The target is a helix-turn-helix (HTH) domain-containing protein from Staphylococcus, and the sequence used here may be just one domain of it.

Target sequence: MEKPERLLYIYTRLLNGKTISKEALSQKLQVNIRTIQRDISDINNFIYEDHEWHGLEGKVIYDTTIEKHRLKIDRYKFKNNKLLNLIFRMKDFTPVIH

The starting design is a three-helix minibinder of 78 residues: QSELEEKIDRFIAAYEMGFFVDKKAEEKLIELIEKFLETEDPKERKKLKAEIMKEMRKALKKAAEKFAKSIEAFKKSQ

The two are predicted to dock like this:
């Protein structure tokens, strides 16, 4: 998996409320764990310092209870448009906002 | 079905981040999904779902490249 796809994979998992284990992801993707650590740090610095770009206030934290990284969201601007509504209908879900 | 849902969830997250800006791709996805929701023929639904996934995969690749570029630009500005 190339770096652009790896970065988006990590961030989108975090946005969807999922967690990241550096060790598990390093094994799965066959990249050095330091590379995963750097990816998480780069994402965290980006979203923390440039939160106005995305309309998200939050940060990636290491949750010691589960020993994994997760996104702690302080504020999130909901984006509601026609395409998103159609995607939710295709999934047979009502939109869930957190 | 789980793999499909994960890919859709990743598309939603990327789209909400604003990295998906191609208006032509958005319009095509709207058209395809509207047809999918209106079609009851199993063969046509399968065909439309495959085309929707193809468009989503292409959009995710663009989003990933844009996200990585944005991160690098931010790092250089610090």
């Amino acid at each position: 998996m190339e770096k652009p796809e790896r970065l988006l994979y990590i961030y989108t998992r975090l946005l969807n409320g999922k967690t990241i284990s550096k060790e598990a992801l390093s094994q799965k993707l066959q990249v050095n764990i330091r590379t995963i650590q750097r990816d998480i740090s780069d994402i965290n610095n980006f979203i923390y310092e440039d939160h106005e770009w995305h309309g998200l206030e939050g940060k990636v934290i290491y949750d010691t209870t589960i020993e994994k990284h997760r996104l702690k969201i302080d504020r999130y601007k909901f984006k509601n448009n026609k395409l998103l509504n159609l995607i939710f209908r295709m999934k047979d879900f009502t939109p869930v906002i957190h | 079905q789980s793999e499909l849902e994960e890919k859709i969830d990743r598309f939603i997250a990327a789209y909400e981040m604003g990295f998906f800006v191609d208006k032509k791709a958005e319009e095509k996805l709207i058209e395809l999904i509207e047809k999918f929701l209106e079609t009851e023929d199993p063969k046509e639904r399968k065909k439309l779902k495959a085309e929707i996934m193809k468009e989503m995969r292409k959009a995710l690749k663009k989003a990933a490249e844009k996200f990585a570029k944005s991160i690098e630009a931010f790092k250089k500005s610090q």

The site is mostly helical. The binder's first helix lies near the target's Thr12, Leu15 and Ile87, its second along Lys82 to Met90, and its third across Pro4, Leu8 and Phe46. All structures and binding outcomes here are computed predictions, with nothing measured in an assay. Every substitution is made in the binder, on the running best, which begins as the starting design.

Q: Binder Arg10 rests on the target's Tyr9 and Thr12, while binder Lys75 forms a salt bridge with target Asp42 and sits near the like-charged Lys3. Will the target be bound less tightly after Arg10Tyr and Lys75Met?

A: Yes, far less tightly, by prediction, and no reliable pose emerges. Losing the salt bridge or adding a bulky ring could be responsible, but the pair cannot be separated.

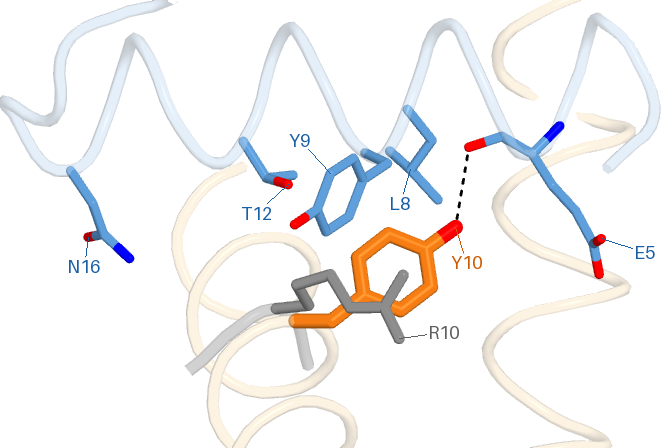
Arg10Tyr, with the old side chain in gray, the new in orange, and target residues including Tyr9 and Thr12 in blue. Only one of the repeated predictions is pictured each time, with dashes for its possible hydrogen bonds; the text follows the consensus of the predictions, so the two can differ.

Q: Binder Ala63, in the third helix, only grazes target Leu8. Is the interaction likely to be reinforced by Ala63Arg?

A: No, it is likely undermined, and the variant cannot be placed with confidence. There may be little room for a larger side chain beside this leucine.

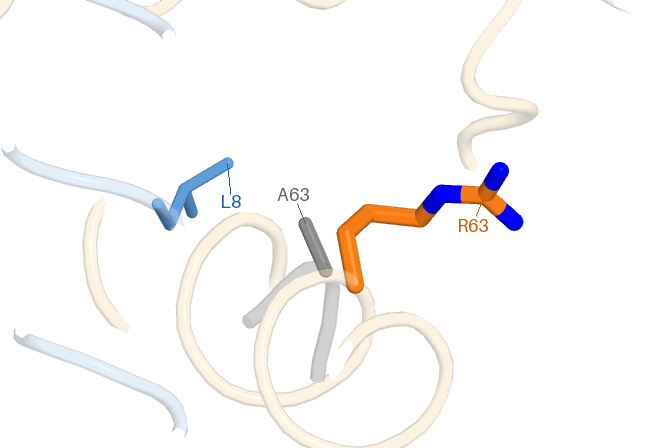
Ala63Arg near target Leu8, with the variant laid onto the earlier design's pose.

Q: Binder Ala13, in the first helix, lies against target Thr12 and Leu15. How does the Ala13Pro variant bind compared with the running best?

A: It is predicted to bind more tightly, and becomes the running best. Proline keeps the same partners, while binder Ile8 gains target Ile87 and Met90, and binder Arg10 leaves target Tyr9. Proline usually disturbs a helix, so a small, favorable reseating of this one is a possible explanation.

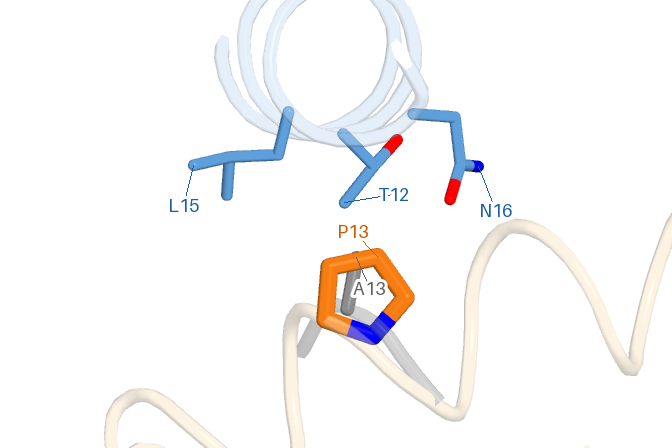
Ala13Pro beside target Thr12, Leu15 and Asn16.

Q: Binder Ile30, in the second helix, nestles against target Lys82, Leu83 and Leu86, and binder Ile71, in the third, meets target Leu7 and Phe46. How do Ile30Glu and Ile71Met alter the interaction?

A: The predicted interaction is greatly diminished, with no trustworthy pose. A carboxylate among leucines is a likely liability, though the methionine may contribute too.

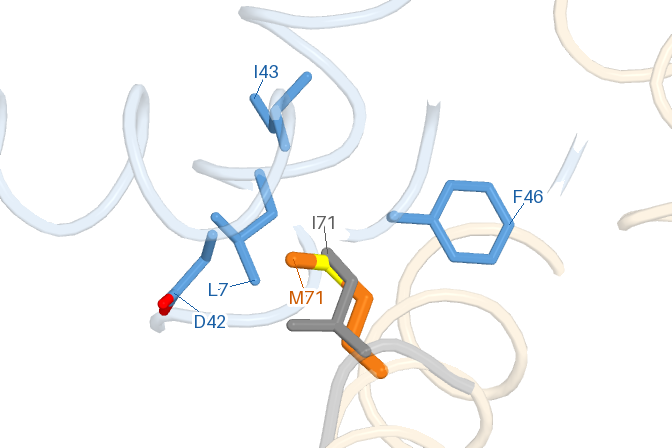
Ile71Met among target Leu7, Asp42, Ile43 and Phe46.

Q: Binder Glu5 just brushes target Lys91, and binder Pro13 sits on target Thr12 and Leu15. Is it correct to say that the Glu5Leu, Pro13Thr variant outperforms the running best?

A: No, it is predicted to underperform. Leu5 remains marginal, and Thr13 keeps proline's partners while adding a hydrogen bond to target Asn16. Among other shifts, binder Ile8 loses target Ile87 and binder Arg10 regains target Tyr9. This partly reverses what proline brought, hinting that position 13 influences how the helix sits, although Leu5 cannot be excluded.

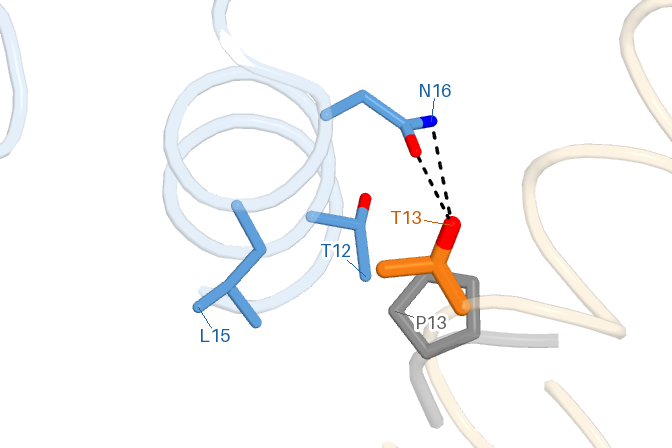
Pro13Thr beside target Thr12, Leu15 and Asn16.

Q: Ser2, in the binder's opening loop, makes glancing contact with target Thr94. Is binding enhanced by Ser2Thr?

A: No, predicted binding is essentially unaltered, so serine stays. Threonine finds no lasting partner, suggesting that this end of the chain contributes little.

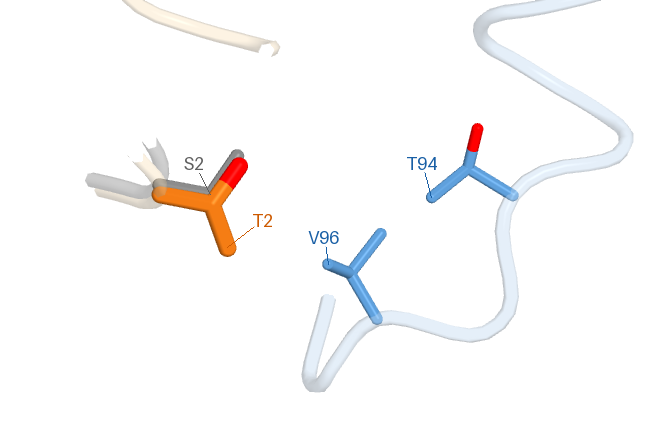
Ser2Thr near target Thr94 and Val96.

Q: Binder Phe67, in the third helix, sits among target Leu7, Leu8, Tyr11, Ile43 and Phe46. Will the target be bound less tightly after Phe67Leu?

A: No, about equally tightly in the model, and phenylalanine is retained. Leucine holds Leu7, Leu8 and Tyr11 but no longer reaches Ile43 or Phe46. Elsewhere, binder Arg10 picks up target Tyr9 and binder Glu72 loses its salt bridge to target Lys3. This hydrophobic pocket apparently does not require an aromatic ring.

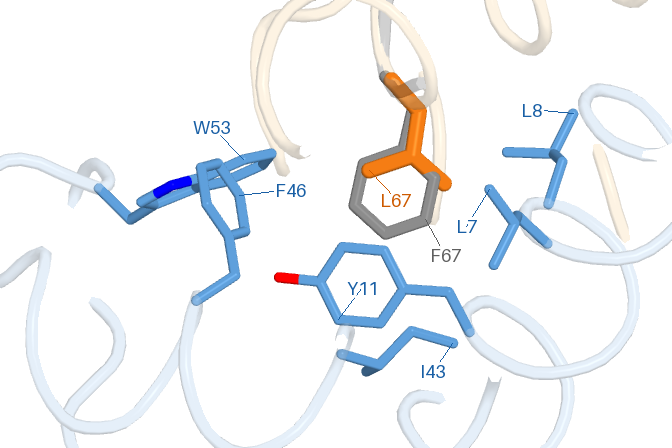
Phe67Leu amid target Leu7, Leu8, Tyr11, Ile43 and Phe46.

Q: Binder Ile52, in the third helix, leans on target Met90. Is the interaction likely to be reinforced by Ile52Glu?

A: No, it is likely undermined. Glutamate hardly reaches Met90, and binder Met17 loses target Tyr11, though binder Glu16 gains target Leu84. A charged side chain is probably a poor replacement for the nonpolar cover over that methionine.

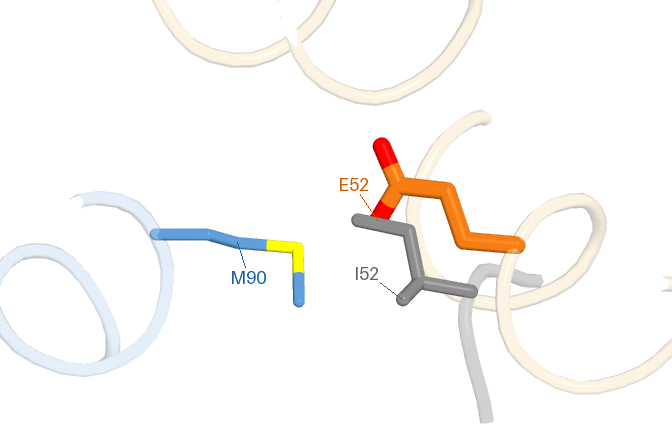
Ile52Glu next to target Met90.

Q: Binder Glu34, in the second helix, forms a salt bridge with target Lys82 and touches Leu86, while binder Phe67 occupies the pocket by target Leu7, Leu8 and Tyr11. How does the Glu34Lys, Phe67Ile variant compare with the running best?

A: It is predicted to bind far more weakly and has no dependable pose. Lysine facing Lys82 would turn attraction into repulsion. Leucine's tolerance at 67 does not clear isoleucine, whose branch lies closer to the backbone, so either substitution may matter.

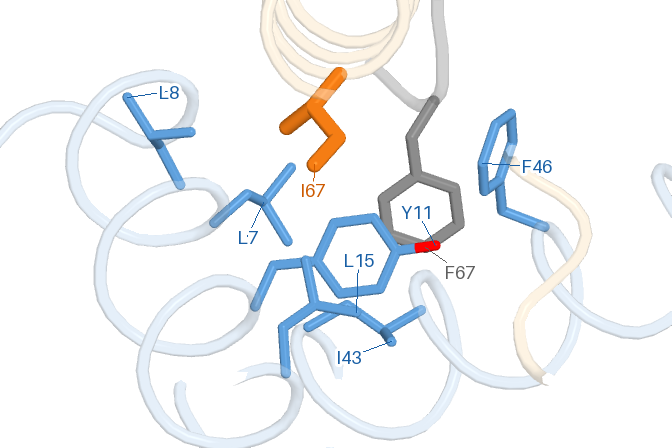
Phe67Ile amid target Leu7, Leu8, Tyr11, Ile43 and Phe46.

Q: Binder Glu26, in the second helix, lies against target Leu83. How does Glu26Trp alter the interaction?

A: The computed interaction is sharply diminished, and the pose becomes uncertain. Tryptophan might seem a natural partner for leucine, but its ring system may be too large for this spot.

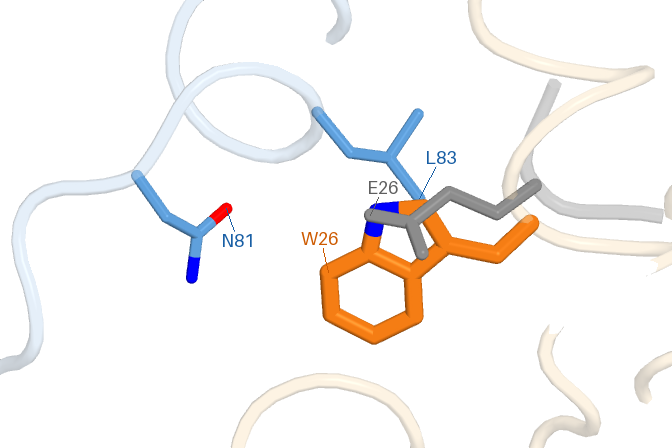
Glu26Trp near target Asn81 and Leu83.

Q: Binder Asp9 has a salt bridge to target Lys91 and a backbone hydrogen bond to target Asn16, while binder Glu34 pairs with target Lys82 and touches Leu86. Is it correct to say that the Asp9Lys, Glu34Asp variant outperforms the running best?

A: No, the prediction is that it underperforms. The backbone bond and the Leu86 contact survive, but neither position keeps its salt bridge. Lys9 has the opposite charge to the one needed, and Asp34 is presumably too short. Their separate costs are unknown.

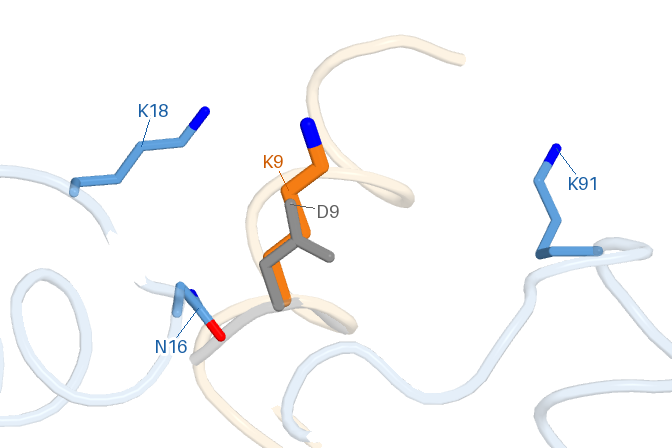
Asp9Lys near target Asn16, Lys18 and Lys91.

Q: Binder Glu16, in the first helix, hydrogen-bonds to target Tyr76 and rests on Phe78. Is binding enhanced by Glu16Asn?

A: Yes, greatly enhanced in the prediction, and this variant becomes the running best. Asparagine keeps Phe78 and trades the Tyr76 bond for hydrogen bonds to the backbone of target Lys77 and Lys79. Binder Met17 also gains target Trp53, while binder Ile8 loses target Ile87. A short amide can both donate and accept hydrogen bonds, which probably suits this loop's backbone better than a carboxylate does.

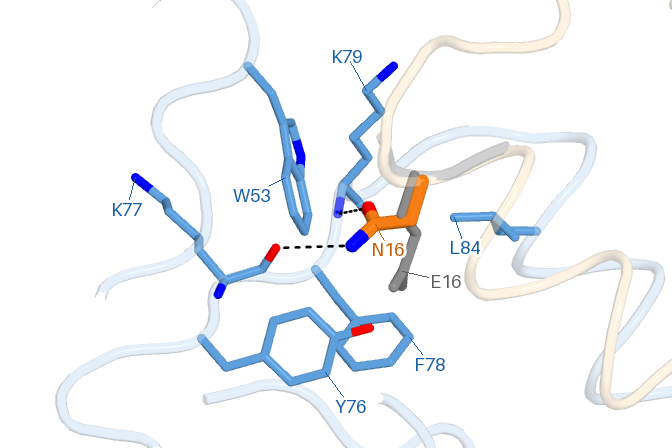
Glu16Asn beside target Tyr76, Lys77, Phe78 and Lys79.

Q: Binder Asn16 now holds the backbone of target Lys77 and Lys79, and binder Ile71 contacts target Leu7, Asp42 and Phe46. Will the target be bound less tightly after Asn16Pro and Ile71Leu?

A: Yes, the model has it bound far less tightly, without a credible pose. Proline lacks asparagine's side-chain amide and may distort the helix, making it the likelier cause, but leucine is not tested alone.

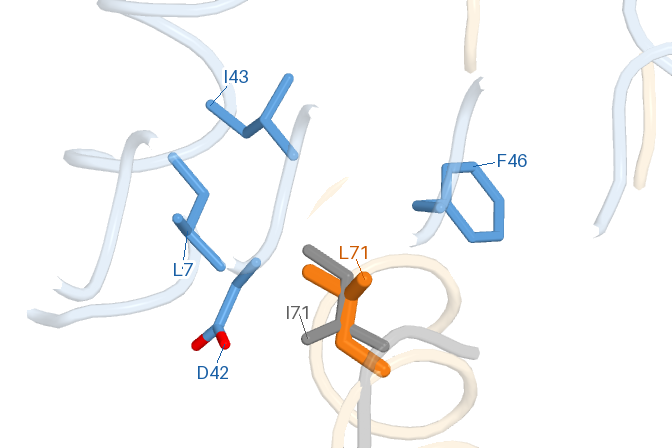
Ile71Leu among target Leu7, Asp42, Ile43 and Phe46.

Q: Binder Met17, at the end of the first helix, touches target Leu15 and Trp53, and binder Ala63 skims target Leu8. Is the interaction likely to be reinforced by Met17Trp and Ala63Val?

A: No, it is likely undermined, and severely. Trp17 keeps Leu15 and exchanges Trp53 for Leu56 and Tyr76, Val63 settles against Leu8, and binder Leu37 loses target Met90. These contacts do not readily explain so large a drop. Crowding at either position is possible, and at 63 it would fit the arginine result.

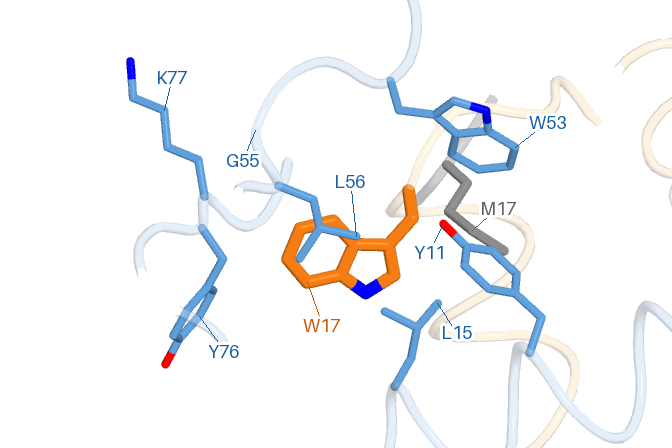
Met17Trp near target Leu15, Trp53, Leu56 and Tyr76.

Q: Binder Glu72, in the third helix, makes a salt bridge with target Lys3. How does the Glu72Ser variant compare with the running best?

A: It is expected to bind about as well, and is not carried forward. Serine has no stable target contact, and binder Lys75 no longer sits close to the like-charged Lys3. The bridge may be worth little, or that relief may offset its loss.

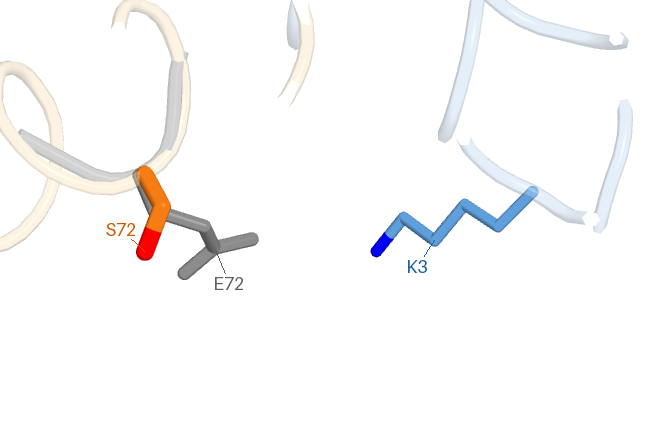
Glu72Ser near target Lys3.

Q: Binder Glu65, also in the third helix, is only just in touch with target Pro4. How does Glu65Ser alter the interaction?

A: It leaves the predicted interaction practically unaltered, so glutamate stays. Serine's contact with Pro4 is equally faint, suggesting a position on the fringe of the interface.

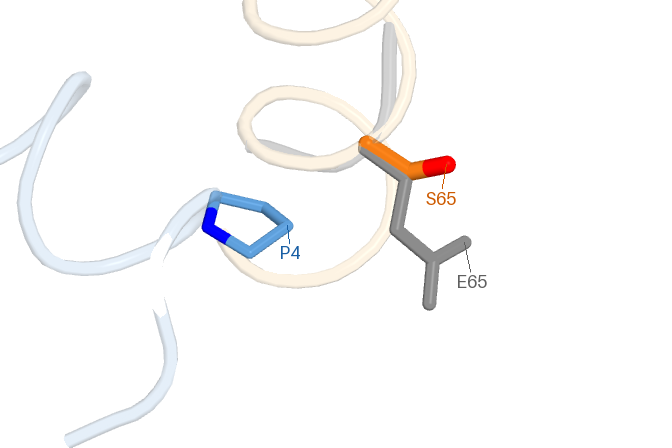
Glu65Ser near target Pro4.

Q: Binder Phe74, late in the third helix, covers target Phe46 and Glu49. Is it correct to say that the Phe74Ala variant outperforms the running best?

A: No, it underperforms in the model. Alanine has the same neighbors but offers far less surface, the probable reason for the decline. Binder Met17 also loses target Trp53, while binder Ile8 regains target Ile87 and binder Asn16 bonds to target Tyr76.

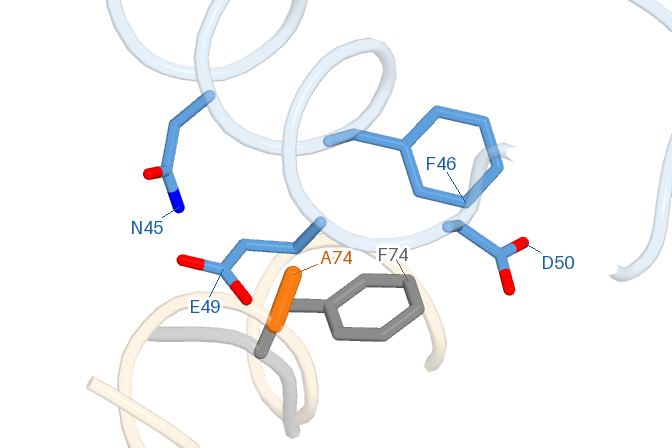
Phe74Ala beside target Asn45, Phe46, Glu49 and Asp50.

Q: Binder Arg10 by now scarcely meets target Tyr9 and Thr12, and binder Ser70, in the third helix, rests on target Phe46. Is binding enhanced by Arg10Met and Ser70Arg?

A: Yes, predicted binding is enhanced, and both substitutions enter the running best. Met10 lies against target Leu8 and Tyr9. Arg70 keeps Phe46 and forms salt bridges with target Asp50 and Glu52, while binder Ile71 loses target Leu7 and binder Lys75 is no longer near target Lys3. Flexible nonpolar packing and charge pairing are both plausible benefits, and neither can be credited alone.

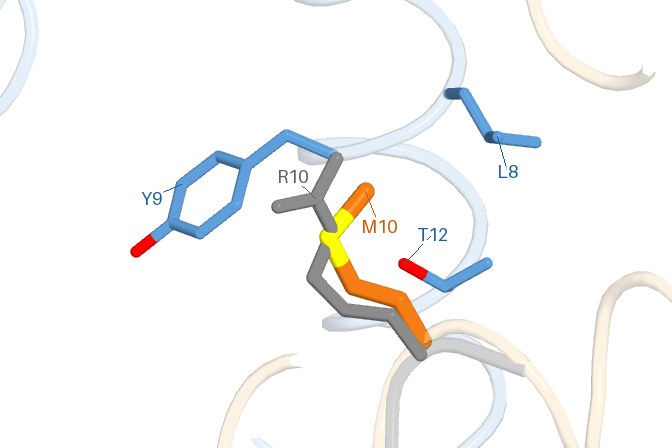
Arg10Met beside target Leu8, Tyr9 and Thr12.

That variant is the overall best. It carries Arg10Met, Ala13Pro, Glu16Asn and Ser70Arg, has a confidently modelled interface, and is predicted to bind far better than the starting design.

Final sequence: QSELEEKIDMFIPAYNMGFFVDKKAEEKLIELIEKFLETEDPKERKKLKAEIMKEMRKALKKAAEKFAKRIEAFKKSQ

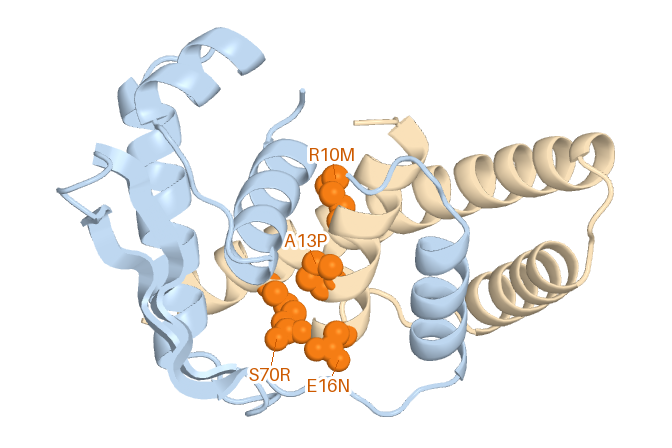
The final complex, with the target in pale blue, the binder in pale orange and the side chains that differ from the start as orange spheres.

For this target, the predictions favor broad nonpolar coverage with well-placed polar groups. In the final model, binder Phe11, Ile12, Ile30, Ile33 and Ile52 help cover the target's Leu83 to Met90 helix, while binder Phe67, Ile71 and Phe74 cover the surface from target Leu7 to Phe46. Leucine serves about as well at 67, but 74 seems to need more bulk than alanine.

The clearest single gain comes from asparagine at binder position 16, bonding to the backbone of target Lys77 and Lys79. Proline is favored at 13, and methionine at 10 together with arginine at 70, the latter facing target Asp50 and Glu52. Paired substitutions suggest keeping binder Asp9 and Glu34 opposite target Lys91 and Lys82. Binder positions 2, 65 and 72 tolerate the small polar replacements tried.

The predictions argue against glutamate at binder position 52, tryptophan at 26 and arginine at 63. With less certainty, since each comes with another substitution, they also discourage a charge at 30, tryptophan at 17 and proline at 16.